Designing a nanobody against a DUF309 domain-containing protein

The target was a DUF309 domain-containing protein, possibly just one domain of it, and the site was a mostly helical surface with polar and charged residues around a hydrophobic patch. All structures and binding effects described here were computed, and none was measured.

Target sequence: MYSEAYIDYLVHFHGLRDYFECHEILEEHWKENPRGERKLHWVGLIQVAVGLYHHRRSNFIGADRMISNAIRIITTERNELEKLSIDVDQLLFDLSHEQNLINSKAPYAGFEIPINNNDLLEKCRERCTELGCIYGSFSDLSNDDLVHRHTRRDRTEVLEERKEQYRIRQQKRNG

Starting nanobody: EVQLVESGGGVVQPGGSLRLSCVASRITLSDHIMAWYRQTPGNQRDWLATISSTGRTRYADSVKGRFTVSRDNAKNTVYLQMNSLRPEDTALYYCRDMTYGYWGQGTLVTVSS

Predicted structure:
């Protein structure tokens, strides 16, 4: 059984190519977990989306940081990601290629998360149809709204969320 | 400390073959993605080949069909078999742990008559 947050993540990732929304969806879902229970595999998937967001904007330093962190997390959280029907070997393989593109400052060319469950894919395609998009469509770099989404949004909400995440991390750093 | 140590480099004639080895210490490679790169003086390191933990492989176009990456997890070792070598393959060859970003020190391959 797949959470609605995960289905929404896949739909925004592959249908709308809205990587900022991918980050928001899974960050909210991740924060639902008890403090002593961390589901790091969500952080890995968040970082894939955030890395692609940066790559598409030619922020190669930010992209490299996020994709490198994602590779490490996904490697250690393999079992949880396999429960999400992700072909983890293929994902890591494709992420390492993405990292090479970023390091050579090659332009963004799109990315697919390898899903190996047809029922999940069908649910994602149905949800894309409801949203008016096509699952697996190529990222439209001429769509100014998608590429620059966060520069058009009220930054107050983003800054307040970052402050809350920082505060949560400081509270977890007792030691 | 973690070390990746390449070996097997040397001097070979055009058309020849070499097999490079990359042995890891203080880290177990069995679930890591490993890659080979090369570097000529004054240039960036060029990616050549990648191998996943389960043996899936990908190659740069410049070496596809001539180079083969493989692994032996029991020996904690990754290999690069290089066939049909050309003078432009002359370079310092590195292995890399793509999962954690470690690099080896490199082994020199010279292809000349």
């Amino acid at each position: 059984m797949y959470s609605e947050a995960y289905i929404d993540y896949l739909v925004h990732f592959h249908g709308l190519r809205d990587y900022f929304e991918c980050h928001e969806i899974l960050e909210e879902h991740w924060k639902e977990n008890p403090r002593g229970e961390r589901k790091l595999h969500w952080v890995g998937l968040i970082q894939v989306a955030v890395g692609l967001y940066h790559h598409r904007r030619s922020n190669f330093i930010g992209a490299d940081r996020m994709i490198s962190n994602a590779i490490r997390i996904i490697t250690t959280e393999r079992n949880e990601l396999e429960k999400l029907s992700i072909d983890v070997d293929q994902l890591l393989f494709d992420l390492s290629h993405e990292q090479n593109l970023i390091n050579s400052k090659a332009p963004y060319a799109g990315f697919e998360i390898p899903i190996n469950n047809n029922d999940l894919l069908e649910k994602c395609r149905e949800r894309c149809t409801e949203l008016g998009c096509i699952y697996g469509s190529f990222s439209d770099l001429s769509n100014d709204d998608l590429v620059h989404r966060h520069t058009r949004r009220d930054r107050t909400e983003v800054l307040e969320e970052r402050k809350e995440q920082y505060r949560i991390r400081q509270q977890k750093r007792n030691g | 400390e973690v070390q990746l140590v390449e070996s097997g480099g040397g001097v070979v004639q055009p058309g020849g073959s070499l097999r490079l080895s990359c042995v890891a210490s203080r880290i177990t490679l069995s679930d890591h993605i490993m890659a080979w790169y090369r570097q000529t003086p004054g240039n960036q390191r060029d990616w050549l080949a990648t191998i996943s933990s389960t043996g899936r492989t990908r190659y740069a176009d410049s070496v596809k069909g001539r180079f083969t990456v493989s692994r032996d997890n029991a020996k904690n070792t990754v290999y690069l078999q290089m066939n049909s070598l050309r003078p432009e393959d002359t370079a310092l060859y590195y292995c890399r742990d793509m999962t954690y970003g470690y690099w080896g020190q490199g082994t020199l391959v010279t292809v000349s008559s």

Numbering runs sequentially along each chain, with no antibody scheme. In the starting model, the nanobody's CDR1 touched target L92 through I33, while CDR2 covered target F93 and made polar contacts with D87, D89, Q90 and D94. CDR3 lay against target R72, T75 and S96, and framework residues Y37 and W47 met target N100. Every substitution was made in the nanobody, on the current lead, meaning the best design up to that point.

The first design, T57->G in CDR2, decreased predicted affinity sharply. T57 had only grazed target F93, yet the variant could not be placed reliably on the target. So small a contact does not explain the loss, though glycine may have loosened the backbone between R56 and R58, which both engaged the target.

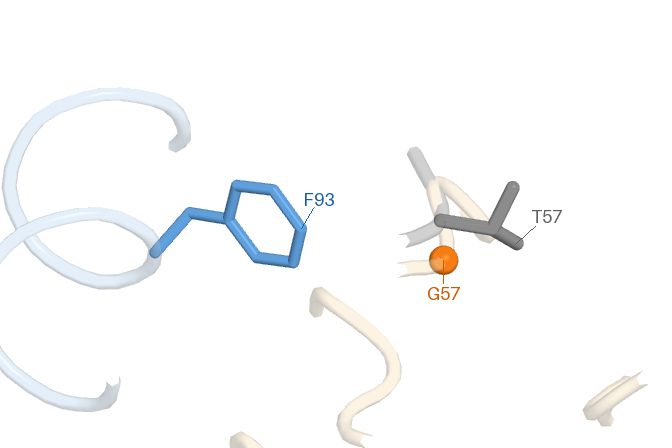
T57->G near target F93, with the old side chain in gray, the new one in orange and target residues in blue. Throughout, dashed lines are the polar contacts of just the one model drawn; the text follows the consensus of the predictions, so the two can differ.

With I33->S in CDR1, predicted affinity also decreased greatly. The isoleucine had rested on target L92, and the serine version had no dependable binding pose. A small polar side chain probably left that leucine without a hydrophobic partner.

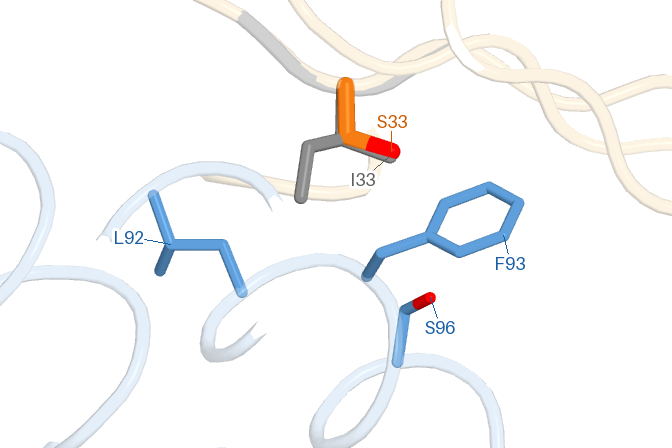
I33->S laid onto the earlier design's pose, with target L92, F93 and S96.

Combining S52->G and R56->Q in CDR2 decreased predicted affinity. S52 had sat against target F93, while R56 had formed a salt bridge with target D87 and a hydrogen bond with Q90. The new complex was too uncertain to interpret. Glutamine lacks the charge for a salt bridge and glycine offers little packing surface, so either could have contributed.

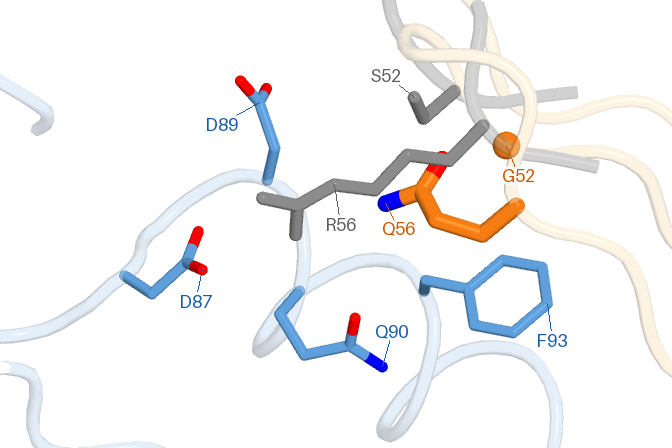
S52->G and R56->Q beside target D87, D89, Q90 and F93.

Next, L29->I in CDR1 and G101->Q in CDR3 gave a large increase in predicted affinity. Position 29 had no consistent target contact before or after, but Q101 made a hydrogen bond to target Q99 that glycine had not offered. Nanobody R96 also gained a hydrogen bond to target N103, and I33 reached target S96. Pairing two glutamine amides was a plausible source of the gain, although the substitutions were not separated. Both went into the current lead.

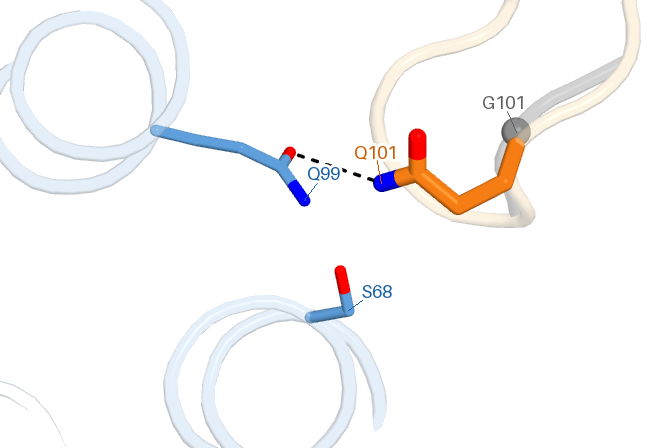
G101->Q with target S68 and Q99.

A design carrying S52->K in CDR2 and T99->R in CDR3 showed a steep decrease in predicted affinity. The original small residues had fitted against target F93 and T75, respectively, and no convincing pose emerged without them. Long, positive side chains may have crowded those spots, and R99 might also have been repelled by nearby target R72.

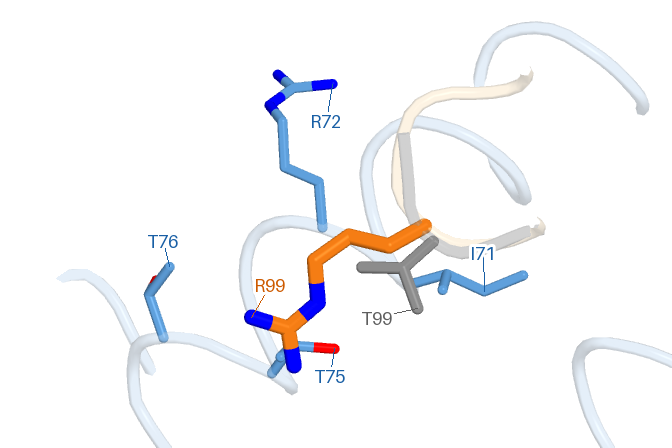
T99->R overlaid on the earlier design's pose, with target I71, R72, T75 and T76.

After D31->I in CDR1, predicted affinity increased. The aspartate had hardly reached target T75, whereas isoleucine packed against it, probably a better match for threonine's methyl group than a carboxylate. Elsewhere, nanobody I33 traded target S96 for F93, S52 settled against target D89, and S53 gained a hydrogen bond to target R78, while R56 let go of target Q90. This design became the current lead.

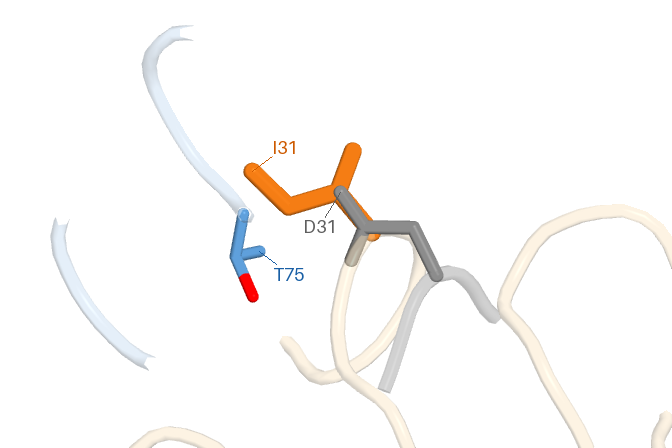
D31->I beside target T75.

I33->M in CDR1 together with T50->R in CDR2 decreased predicted affinity substantially. I33 had been covering target L92 and F93, with T50 also against F93, and the variant's placement was unreliable. Flexible methionine may have fitted less well than branched isoleucine, or arginine may have pushed bulk and charge into the hydrophobic patch.

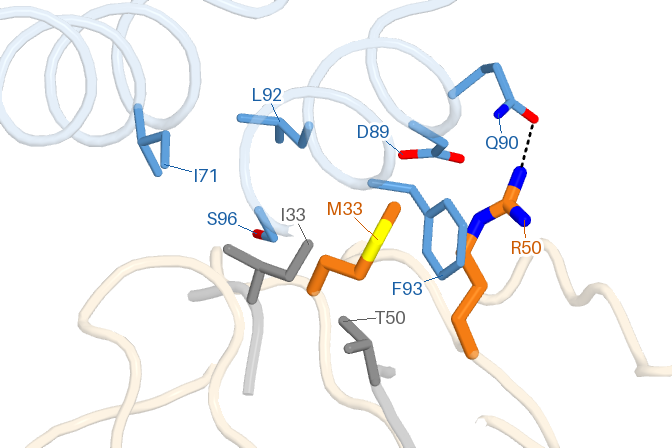
I33->M and T50->R among target I71, D89, Q90, L92, F93 and S96.

Two CDR3 substitutions, M98->L and Q101->G, produced a large decrease in predicted affinity. M98 had packed against target S96, but leucine only brushed I71, S96 and Q99. Glycine gave up both the hydrogen bond to target Q99 and the packing that Q101 made on target S68 in the current lead. Nanobody R96 lost its own bond to Q99 as well, suggesting that this polar cluster had weakened.

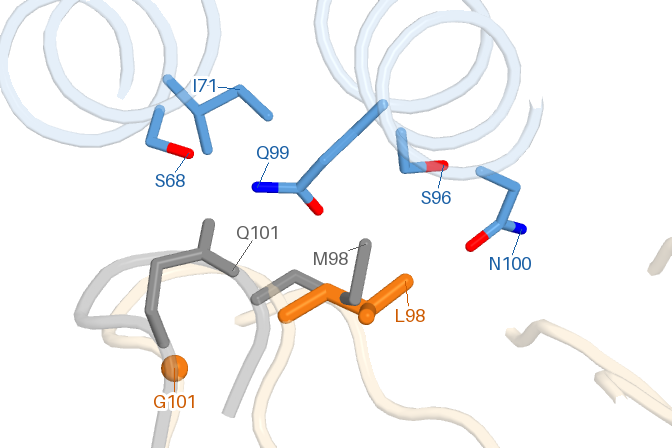
M98->L and Q101->G with target S68, I71, S96, Q99 and N100.

Predicted affinity likewise decreased heavily with Y100->I and Q101->L in CDR3. Y100 had lain against target R72, and Q101 had engaged target S68 and Q99. The variant yielded no trustworthy pose. An aromatic ring can lie flat along an arginine and an amide can form hydrogen bonds, so each aliphatic replacement may have removed something useful.

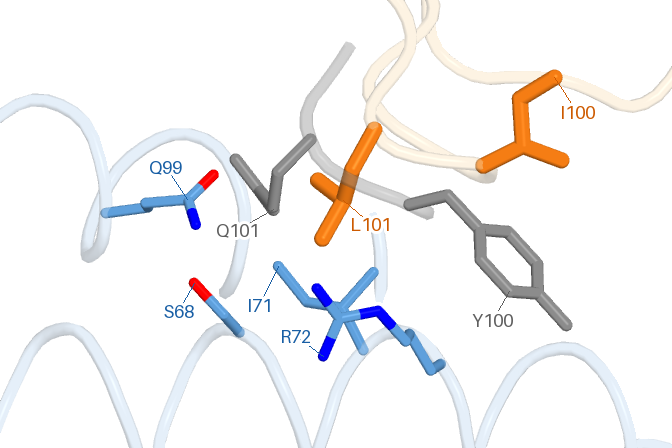
Y100->I and Q101->L next to target S68, I71, R72 and Q99.

In CDR2, I51->V with R56->Y led to a major decrease in predicted affinity. Position 51 lost only a faint contact with target F93. Tyrosine preserved the packing of R56 on target D89 and F93, but could not replace the salt bridges it was by then making with D87 and D89. Nanobody I31 also came away from target T75. Packing alone seemed insufficient beside these aspartates, though the valine's share was unknown.

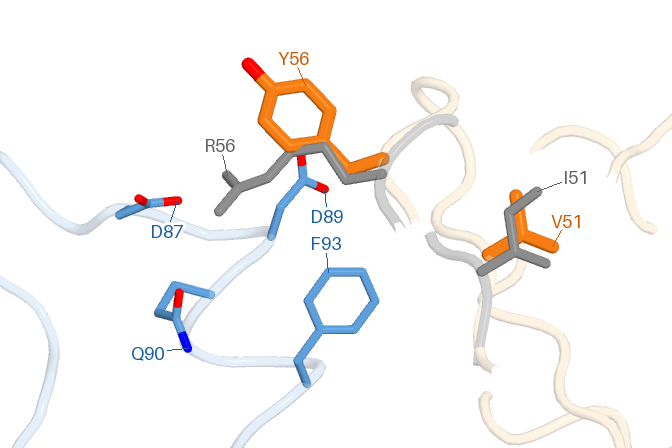
I51->V and R56->Y with target D87, D89, Q90 and F93.

The single substitution H32->D in CDR1 decreased predicted affinity by a wide margin. A marginal contact with target T75 disappeared, and the interface rearranged. Nanobody I33, Y37 and S52 lost packing on target F93, N100 and D89, respectively, despite new polar contacts from R56 and R58. The direct contact explains little, but a negative charge here may have disturbed the loop between I31 and I33.

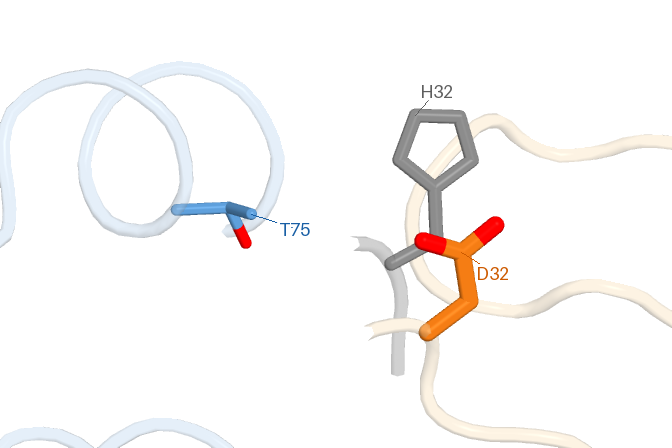
H32->D near target T75.

For I31->F in CDR1 plus Y100->I in CDR3, the decrease in predicted affinity was large. These positions had packed on target T75 and R72, and the variant's binding mode was unresolved. Phenylalanine may have been too bulky, but Y100->I had already appeared in another unfavorable pair and could have accounted for the result.

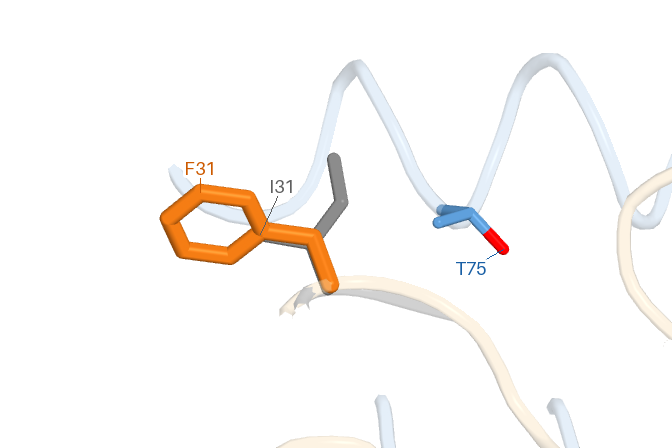
I31->F laid onto the earlier design's pose, beside target T75.

Introducing leucines through R56->L in CDR2 and Y100->L in CDR3 strongly decreased predicted affinity. No reliable complex was obtained. Leucine could neither form the salt bridges to target D87 and D89 nor offer a ring to target R72, so the design probably lost support in both regions.

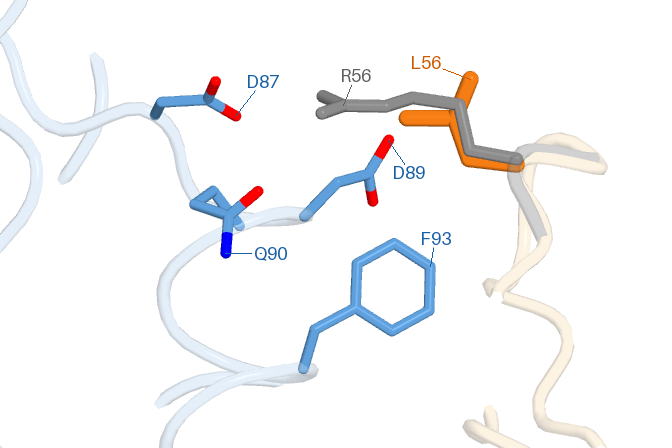
R56->L superimposed on the earlier design's pose, with target D87, D89, Q90 and F93.

H32->N in CDR1 and S53->G in CDR2 together increased predicted affinity. Asparagine kept the same light touch on target T75 as histidine, while glycine gave up the serine's hydrogen bond to target R78. These contacts do not account for the gain. Neutral asparagine may have suited CDR1 where aspartate had not, or glycine may have eased the CDR2 turn. Both were carried into the current lead.

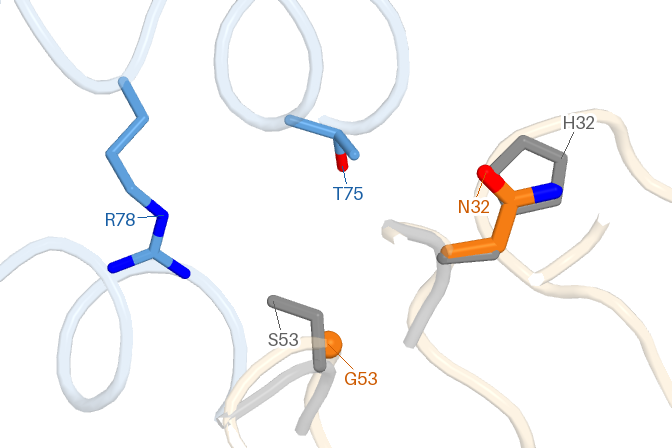
H32->N and S53->G with target T75 and R78.

R58->S in CDR2 paired with Y100->R in CDR3 caused a large decrease in predicted affinity. R58 had hydrogen-bonded to target Q90 and lain across F93, and Y100 had covered target R72. The new pose was too doubtful to read, but serine was probably too short to do the arginine's work, and R100 would have faced another positive charge.

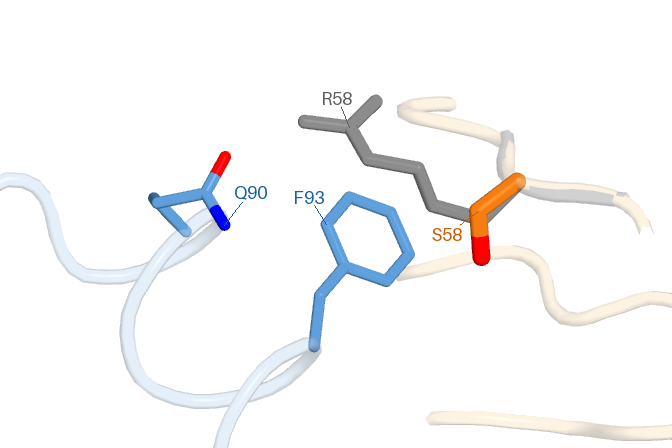
R58->S laid onto the earlier design's pose, with target Q90 and F93.

On its own, Q101->L in CDR3 decreased predicted affinity greatly. Glutamine's hydrogen bond to target Q99 and packing on S68 dwindled to glancing contacts. The nanobody shifted, and its I33, Q44 and R58 lost contacts with target F93, S104 and Q90, respectively. Since leucine is similar in size to glutamine, the polar amide appeared to be what mattered.

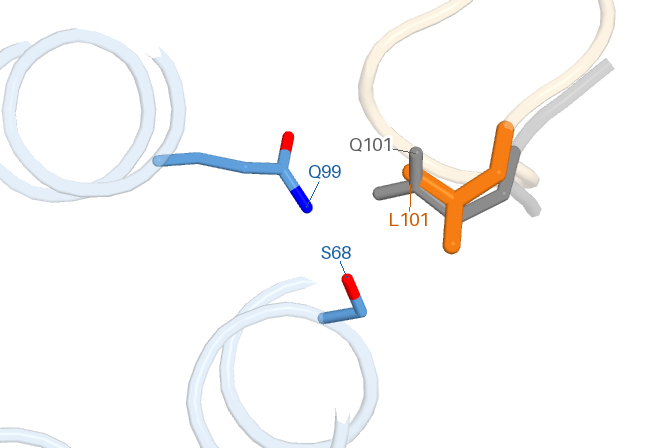
Q101->L beside target S68 and Q99.

With S52->T in CDR2 and M98->L in CDR3, predicted affinity was essentially unchanged. Threonine retained the serine's hydrogen bond to target D89 and its packing on D89 and F93. Leucine again touched target I71, S96 and Q99 only lightly, while nanobody I33 lost target F93 and R96 lost its bond to target N103. This hinted that the earlier decrease with M98->L and Q101->G owed more to the glycine, although threonine could have masked a cost here. Neither substitution was kept.

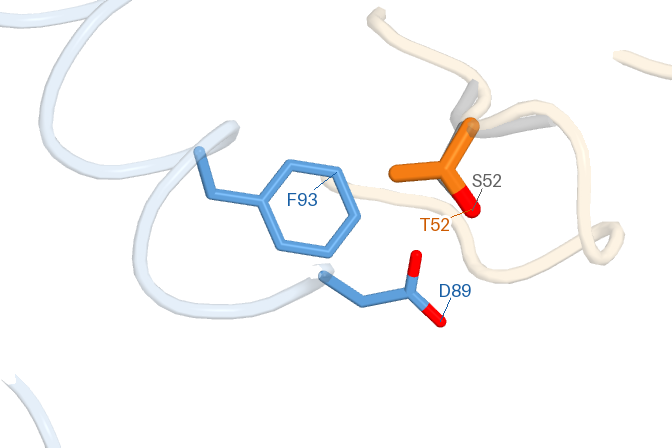
S52->T with target D89 and F93.

The best design overall therefore carried L29->I, D31->I, H32->N, S53->G and G101->Q. Its predicted affinity was far above that of the starting nanobody, and its interface was modelled with confidence.

Final nanobody: EVQLVESGGGVVQPGGSLRLSCVASRITISINIMAWYRQTPGNQRDWLATISGTGRTRYADSVKGRFTVSRDNAKNTVYLQMNSLRPEDTALYYCRDMTYQYWGQGTLVTVSS

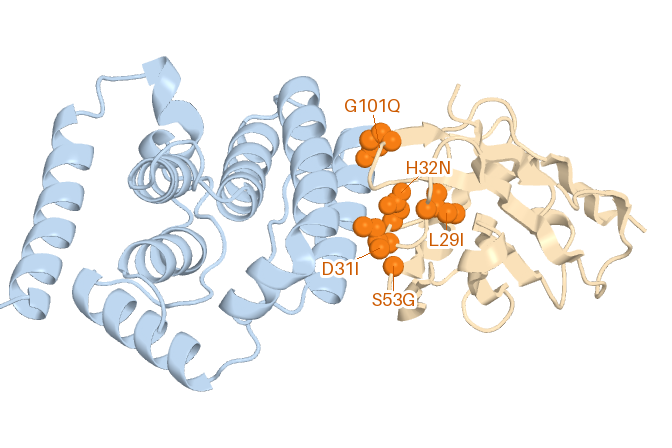
The whole final complex, with the target in pale blue, the nanobody in pale orange and side chains that differ from the start as orange spheres.

For this target, the predictions favored a close hydrophobic fit surrounded by matched polar groups. The clearest evidence came from single substitutions, which supported isoleucine at nanobody position 33 over target L92 and F93, isoleucine at 31 against target T75, and glutamine at 101 facing target Q99 and S68.

Paired substitutions suggested, less firmly, keeping arginine at nanobody position 56 for target D87 and D89, arginine at 58 for target Q90 and F93, and an aromatic ring at 100 against target R72. Small hydroxyl side chains appeared to suit positions 50, 52 and 99, with either serine or threonine at 52. Nanobody T54 on target D89, Y37 on target N100 and R96 on target Q99 and N103 also supported the modelled interface, but were never varied.

The predictions argued against serine at nanobody position 33, leucine or glycine at 101 and, more tentatively, long positive side chains at 50, 52, 99 and 100. They also disfavored aspartate at 32 and glycine at 57, even though those positions scarcely touched the target.